# Editing a minibinder against an HxlR family transcriptional regulator

The target is a bacterial transcriptional regulator of the HxlR family.

Target sequence: MPKSYSCPVELTVDVVGGRWRTVLLAHLKEGVHRYGELRRLTPGISEKMLSQRLRELEADGLISRKDLGTVPPHVEYDLTDEGRSLTPVLQALYDWGVARAERTGVSIDVP

Starting minibinder: SPPEEDEDRRVEALVYAALSVAALEQMGAPGLAREFARRAERILDDPGLTGEEKYQRMVELAAEYFRRASQ

Backbone model:
Amino acid sequence: MPKSYSCPVELTVDVVGGRWRTVLLAHLKEGVHRYGELRRLTPGISEKMLSQRLRELEADGLISRKDLGTVPPHVEYDLTDEGRSLTPVLQALYDWGVARAERTGVSIDVP
Amino acid sequence: SPPEEDEDRRVEALVYAALSVAALEQMGAPGLAREFARRAERILDDPGLTGEEKYQRMVELAAEYFRRASQ
Repeated sequence: MPKSYSCPVELTVDVVGGRWRTVLLAHLKEGVHRYGELRRLTPGISEKMLSQRLRELEADGLISRKDLGTVPPHVEYDLTDEGRSLTPVLQALYDWGVARAERTGVSIDVP
Repeated sequence: SPPEEDEDRRVEALVYAALSVAALEQMGAPGLAREFARRAERILDDPGLTGEEKYQRMVELAAEYFRRASQ
């Protein structure tokens, strides 16, 4: 099976690609850890899709899930060491998005 | 094709463009990065292209600029 890429950027896109994956990783980088906040900050995502994307990120080793053992249950998510290594990638995406919004006049609305 | 798959490819094209700009800047080619960004935005904003087409064109465009930056 071939497993080569013509450019390192292509490999990075395969790791972080897809609309919801990059958005969720960005929120985790900014310190958002709770399921409810992640849902609020990603309007348009269903609970089923949010849960699925978080499980995928966990299975890929990019995030970890921690049950804090309280009553009622309190679960938090955080970047793993591998996930934290994506910080420069997430920063580049953010910076480009800010510049593009300025050039195009698109509003960035924090929900 | 399903709208979700096309939206994913459109987002992947956007991510590819942003990361390519950063890579060109890290290679010491900020002029090429700015030129690439302008052409990348025209691809991304073209309503006549599917997400898959945007992605494939972005890969080809980035390859052109990485070759130029490496000379």

Every structure and every effect on binding described here comes from a model's predictions, not from measurement.

## Step 1: tyrosine in place of Glu12

Binder Glu12 lies in helix 1. Its contacts are unknown, because the starting design has no reliable placement on the target. With tyrosine here, predicted binding is essentially unchanged. The placement remains uncertain, so there is no interface to interpret, and the starting design stays the current lead.

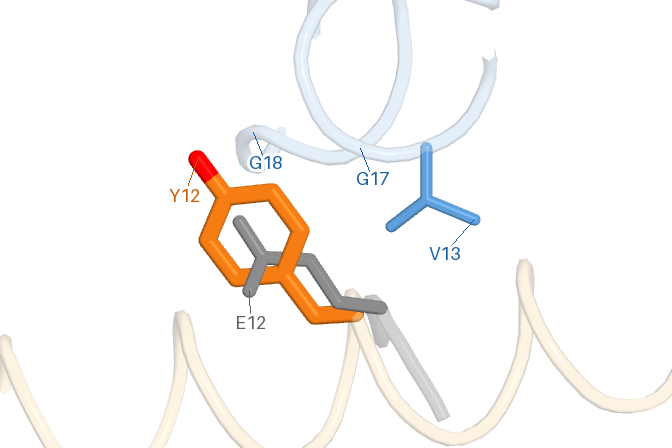
Tyrosine (orange) in place of binder Glu12 (gray), with target Val13, Gly17 and Gly18 in blue. Here and below, any dashes link polar atoms that lie close in one sampled model; the text goes by what most predictions agree on, which may be fewer bonds.

## Step 2: glutamine in place of Glu12

This edit removes the charge of the same binder glutamate, whose partners are still unknown, while preserving its size. The design scores level with the current lead. Again the model cannot settle on a bound arrangement, and the edit is dropped.

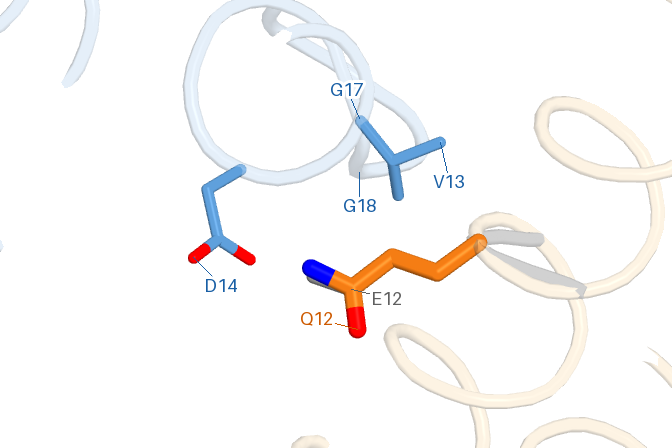
Glutamine in place of binder Glu12, with target Val13, Asp14, Gly17 and Gly18.

## Step 3: tryptophan in place of Val11

Binder Val11, also in helix 1, likewise has no contacts that can be trusted. The tryptophan design is predicted to bind better and becomes the current lead.

A defined interface now appears. Trp11 lies against target Gly18, Arg19 and Thr22, and hydrogen-bonds to the threonine. Glycine has no side chain, so a broad ring can come close to the backbone there. That added surface probably helps anchor the helix.

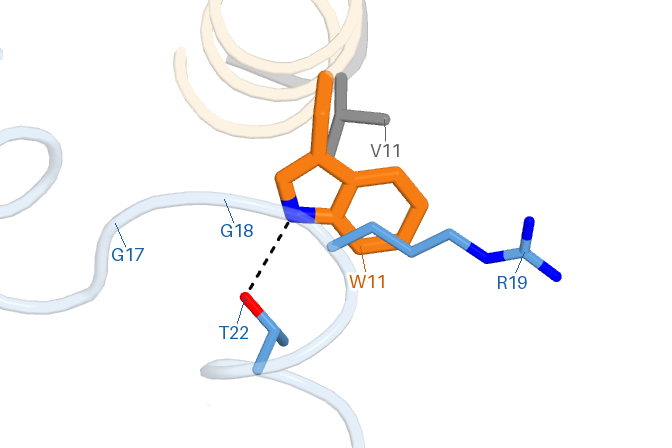
Tryptophan in place of binder Val11, with target Gly17, Gly18, Arg19 and Thr22.

## Step 4: glutamate in place of Tyr16

In the current lead, binder Tyr16 rests against target Val9, Glu10 and Val13. Glutamate brings a predicted loss, and tyrosine stays.

The binder no longer has a dependable position on the target. A plausible reason is that a carboxylate covers the two valines poorly and brings negative charge near target Glu10.

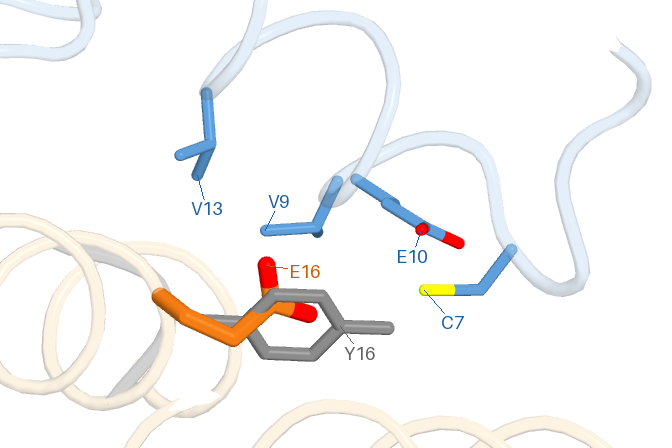
Glutamate in place of binder Tyr16, with target Cys7, Val9, Glu10 and Val13.

## Step 5: glutamate in place of Ala18

Binder Ala18, in helix 1, sets its methyl group against target Trp96. With glutamate, predicted affinity is far lower, and the edit is discarded.

Here too the bound arrangement becomes uncertain. The spot probably offers little room for a longer side chain and little water for a charged one, though this edit cannot separate size from charge.

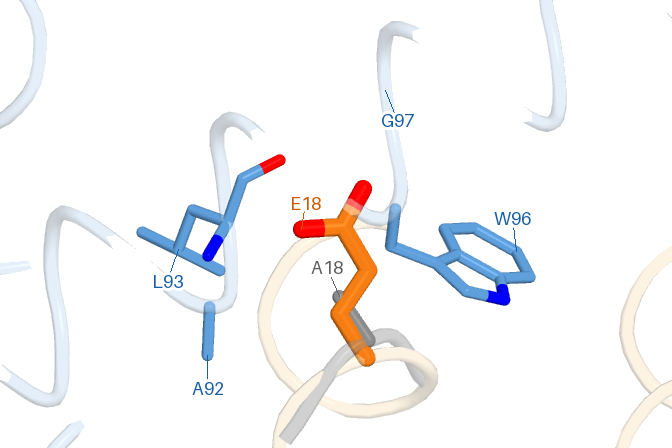
Glutamate in place of binder Ala18, with target Ala92, Leu93, Trp96 and Gly97.

## Step 6: glutamine in place of Val15

Binder Val15 makes nonpolar contact with target Val13 and Leu93. Glutamine gives a large predicted gain, and the current lead now carries Trp11 and Gln15.

Gln15 still touches Leu93, reaches target Gly17 and hydrogen-bonds to the backbone of target Gly18. Binder Leu19 also picks up Leu93. Glutamine likely fits because its carbon stem can meet the leucine while its amide satisfies a backbone group in the loop. Binder Trp11 loses its contact and hydrogen bond with target Thr22, so those appear dispensable.

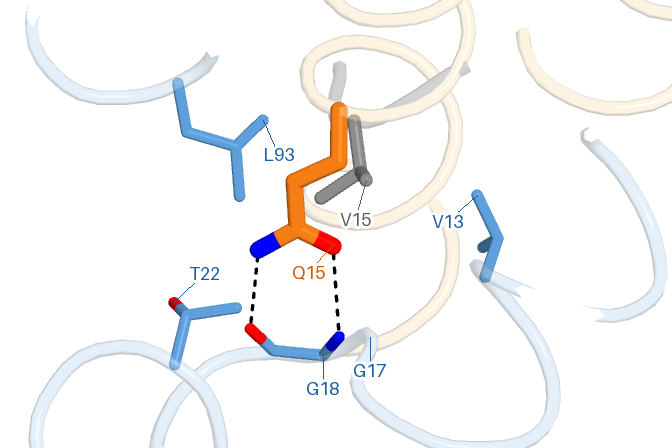
Glutamine in place of binder Val15, with target Val13, Gly17, Gly18, Thr22 and Leu93.

## Step 7: leucine in place of Glu12

Binder Glu12 now sits against target Val13 and Gly17. The leucine design scores far below the current lead and is set aside.

Leu12 keeps both contacts and adds target Gly18, while binder Asp8 loses its salt bridge to target Arg53. A branched, nonpolar side chain may sit badly beside the loop's polar backbone, but the contacts alone do not account for so large a drop.

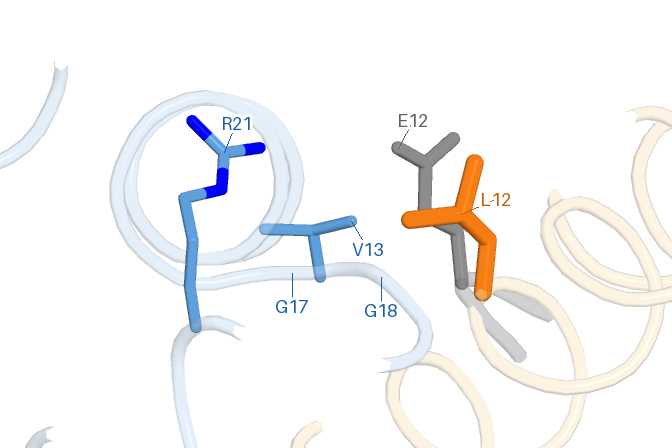
Leucine in place of binder Glu12, with target Val13, Gly17, Gly18 and Arg21.

## Step 8: arginine in place of Glu7

Binder Glu7, early in helix 1, lies along target Arg19 and forms a salt bridge with it. After the charge is reversed, the design is predicted to bind worse, so glutamate is retained.

Arg7 finds no lasting partner, and binder Asp8 slips off target Gly18. The likely cause is that an attraction to Arg19 has given way to repulsion between two positive groups.

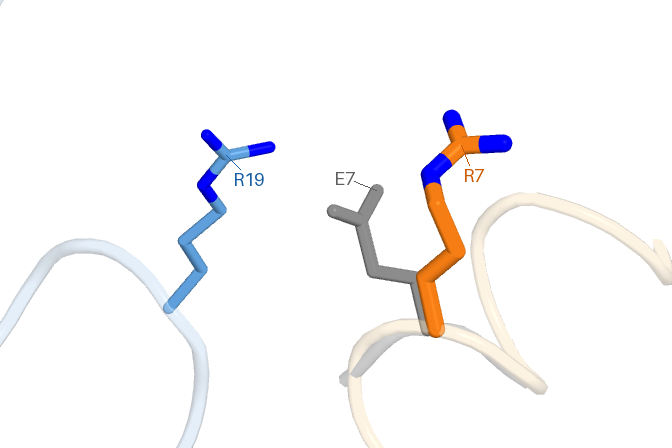
Arginine in place of binder Glu7, with target Arg19.

## Step 9: methionine in place of Tyr16

Binder Tyr16 still covers target Val9, Glu10 and Val13. Predicted affinity is higher with methionine, which joins Trp11 and Gln15 in the current lead.

Met16 touches the same three residues, and the differences lie around it. Binder Leu19 trades target Thr12 for Val9, and in helix 3, binder Val59 and Ala63 reach target Glu10 and Ser6, respectively. Binder Glu41 comes off target Trp96. Methionine, slimmer and more flexible than tyrosine, may let the helices settle closer while providing the nonpolar cover that glutamate could not.

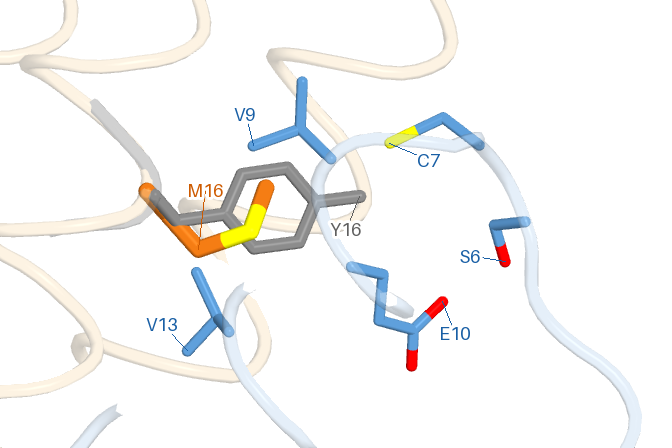
Methionine in place of binder Tyr16, with target Ser6, Cys7, Val9, Glu10 and Val13.

## Step 10: serine in place of Glu12

In the current lead, binder Glu12 touches target Val13, Gly17 and Gly18. Serine makes no appreciable difference to predicted binding and is not adopted.

Ser12 gives up that packing but hydrogen-bonds to the backbone of Gly18. The two changes may offset each other, and a negative charge seems unnecessary here.

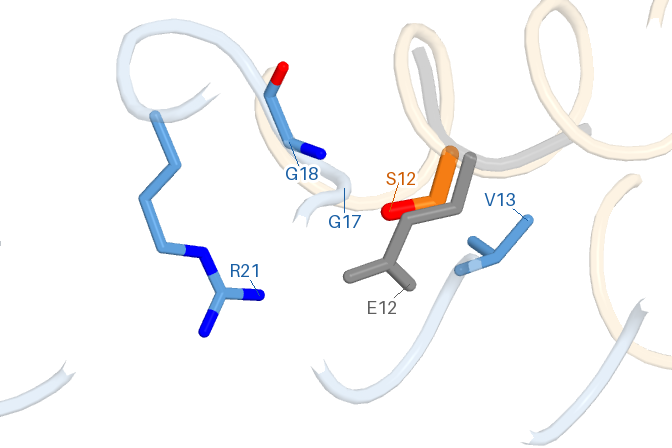
Serine in place of binder Glu12, with target Val13, Gly17, Gly18 and Arg21.

## Step 11: glutamate in place of Asp8

Binder Asp8 touches target Gly18, hydrogen-bonds to the backbone of Arg19 and forms a salt bridge with Arg53. Lengthened by one carbon, it scores about even with the current lead, which keeps aspartate.

Glu8 preserves all these interactions and adds packing against Arg19. Meanwhile, binder Glu7 stops packing against Arg19, and binder Glu12 leaves Gly18. Either acid can apparently deliver a carboxylate to the same partners.

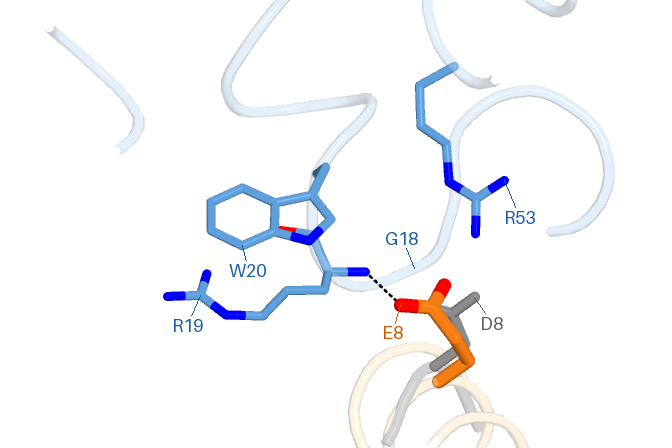
Glutamate in place of binder Asp8, with target Gly18, Arg19, Trp20 and Arg53.

## Step 12: methionine in place of Gln15

Binder Gln15 contacts target Gly17 and Leu93 and hydrogen-bonds to the Gly18 backbone. The methionine design scores below the current lead, so glutamine stays.

Met15 nestles against target Val13, Val16 and Leu93 but lacks the hydrogen bond. Binder Trp11 regains target Thr22, while binder Glu7 and Asp8 lose their bonds to target Arg19. Both valine and methionine trail glutamine in the predictions, which suggests that the amide's hold on the loop matters more than extra nonpolar contact.

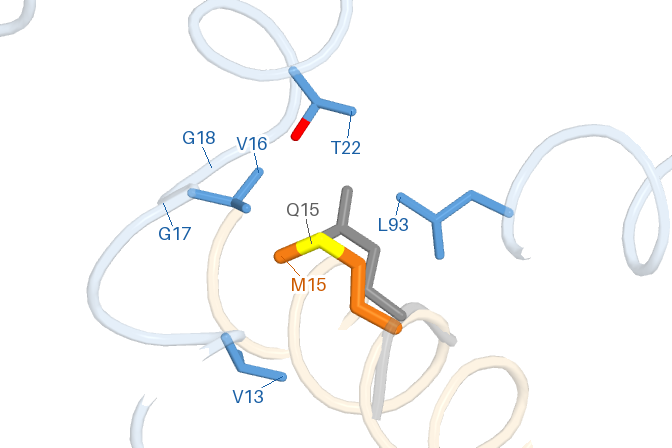
Methionine in place of binder Gln15, with target Val13, Val16, Gly17, Gly18, Thr22 and Leu93.

## Step 13: aspartate in place of Glu4

Binder Glu4, at the start of helix 1, leans on target Met49. Shortening it leaves predicted affinity about where it was, and the current lead stands. Asp4 still reaches Met49, so the extra carbon probably contributes little.

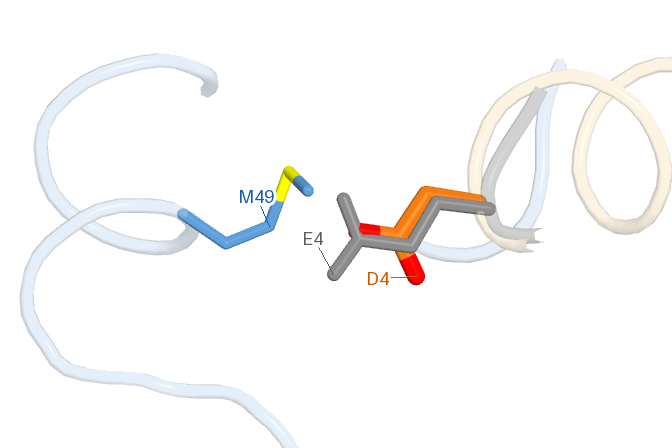
Aspartate in place of binder Glu4, with target Met49.

## Step 14: glutamate in place of Leu44

Binder Leu44, in helix 2, touches target Trp96. Glutamate yields neither a clear predicted gain nor a loss, and it is not carried forward.

Glu44 has no consistent contact with the target, and binder Glu41 loses its salt bridge to target Arg100. The same substitution at binder Ala18, also against Trp96, causes a large predicted loss. Position 44 may be more exposed, allowing a charge to turn toward water.

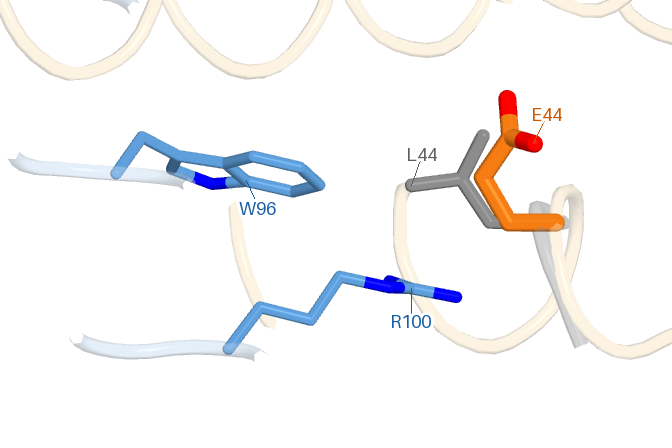
Glutamate in place of binder Leu44, with target Trp96 and Arg100.

## Step 15: aspartate in place of Glu7

Binder Glu7 both packs against target Arg19 and pairs with its charge. The aspartate design is predicted to bind about equally well, leaving the current lead unchanged.

Asp7 loses the packing but keeps the salt bridge. Together with the arginine result, this suggests that charge matters more than length here.

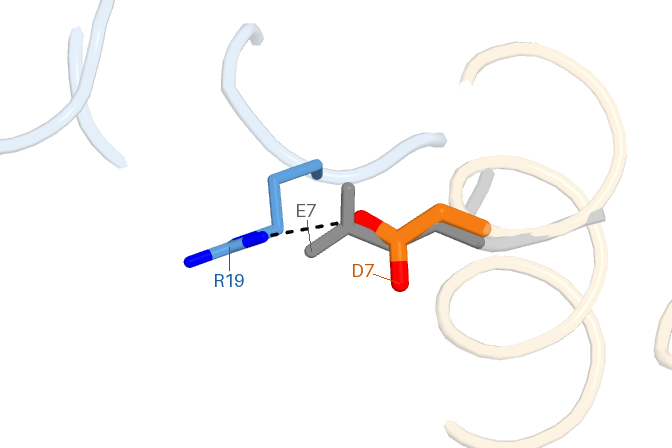
Aspartate in place of binder Glu7, with target Arg19.

## Step 16: arginine in place of Glu12

This edit reverses the charge of binder Glu12, which lies against target Val13, Gly17 and Gly18. Predicted binding holds roughly steady, and glutamate remains.

Arg12 touches Val13 and Gly17 and hydrogen-bonds to the Val13 backbone, perhaps offsetting its closeness to the positive target Arg21. Binder Asp8 loses its salt bridge to target Arg53, just as with Leu12, so that loss alone is unlikely to explain leucine's large predicted drop.

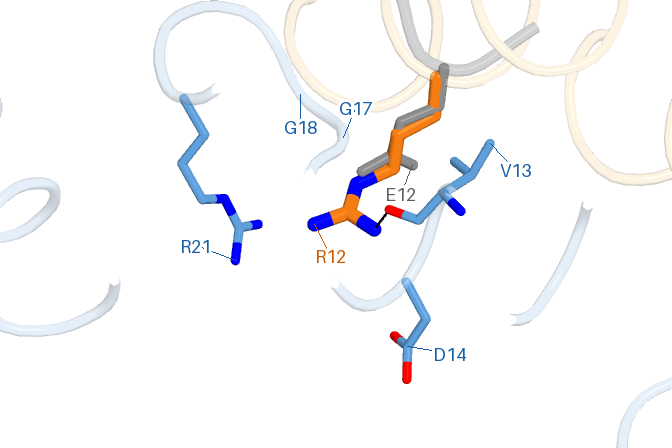
Arginine in place of binder Glu12, with target Val13, Asp14, Gly17, Gly18 and Arg21.

## Step 17: lysine in place of Tyr55

Binder Tyr55, in helix 3, only grazes target Glu10 and Val13. With lysine, the design scores on a par with the current lead, and the edit is left behind.

Lys55 forms no persistent contact, even with the oppositely charged Glu10, and binder Glu12 leaves target Gly18. This position is probably too peripheral to matter much.

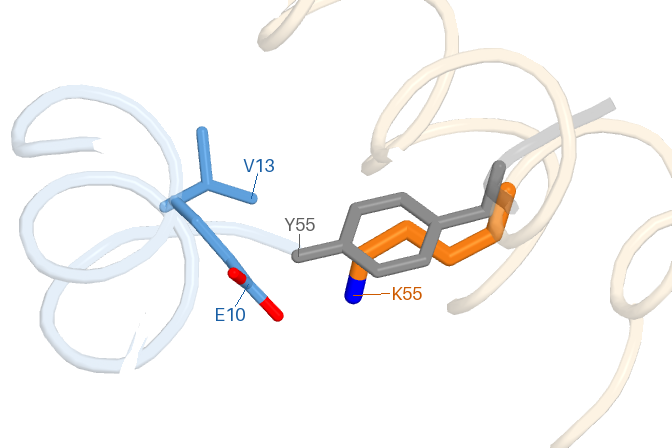
Lysine in place of binder Tyr55, with target Glu10 and Val13.

## Step 18: phenylalanine in place of Ser20

Binder Ser20, in helix 1, just brushes target Val9. Phenylalanine produces no clear change in predicted affinity and is not kept.

Phe20 meets target Cys7 and Val9, but binder Phe66 shifts from Val9 to target Pro8, and binder Ala63 loses target Ser6. The new ring seems to displace existing contacts about as much as it adds its own.

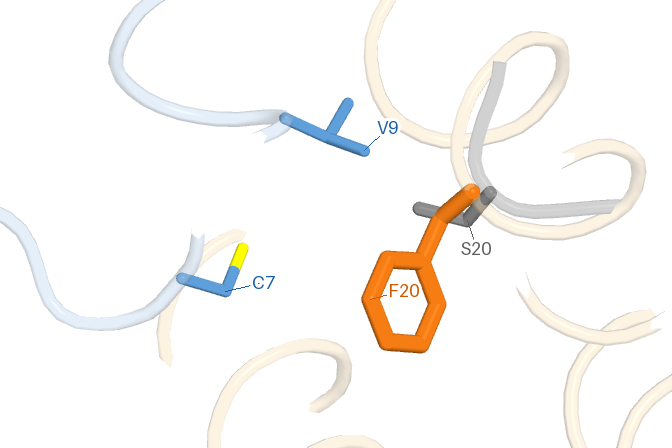
Phenylalanine in place of binder Ser20, with target Cys7 and Val9.

## The final design

The best design overall comes from step 9 and carries three edits: tryptophan in place of Val11, glutamine in place of Val15 and methionine in place of Tyr16. It is predicted to bind far better than the starting design, and its modelled interface is confident.

Final sequence: SPPEEDEDRRWEALQMAALSVAALEQMGAPGLAREFARRAERILDDPGLTGEEKYQRMVELAAEYFRRASQ

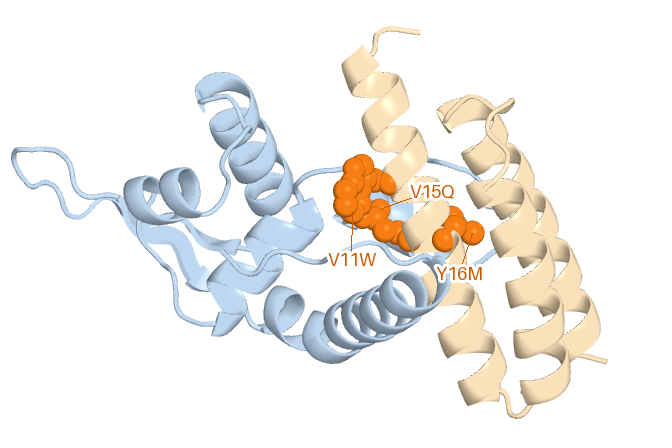
The final complex, with the target in pale blue, the binder in pale orange and the side chains that differ from the start as orange spheres.

## What this target wants from a binder

The predictions favor a binder whose first helix grips the target's Gly17–Arg19 loop. That calls for a broad tryptophan ring at binder position 11 and a glutamine at 15 that can hydrogen-bond to the backbone. An acid at 7 pairs with target Arg19 and another at 8 with target Arg53, and aspartate and glutamate serve about equally at both.

Further along the helix, they favor nonpolar side chains: flexible methionine at 16 over target Val9 and Val13, and small alanine at 18 against target Trp96. Binder Leu14 and Leu19 extend this surface, helix 2 offers acids to target Arg100 and Arg103, and helix 3 covers the region from target Ser6 to Glu10, although none of those contacts is tested directly.

The edits to avoid, by these predictions, are glutamate at binder position 16 or 18, arginine at 7, valine or methionine at 15, and leucine at 12, a position that accepts polar side chains of either charge or none. Positions 4, 20, 44 and 55 tolerate the substitutions tried without a clear predicted gain.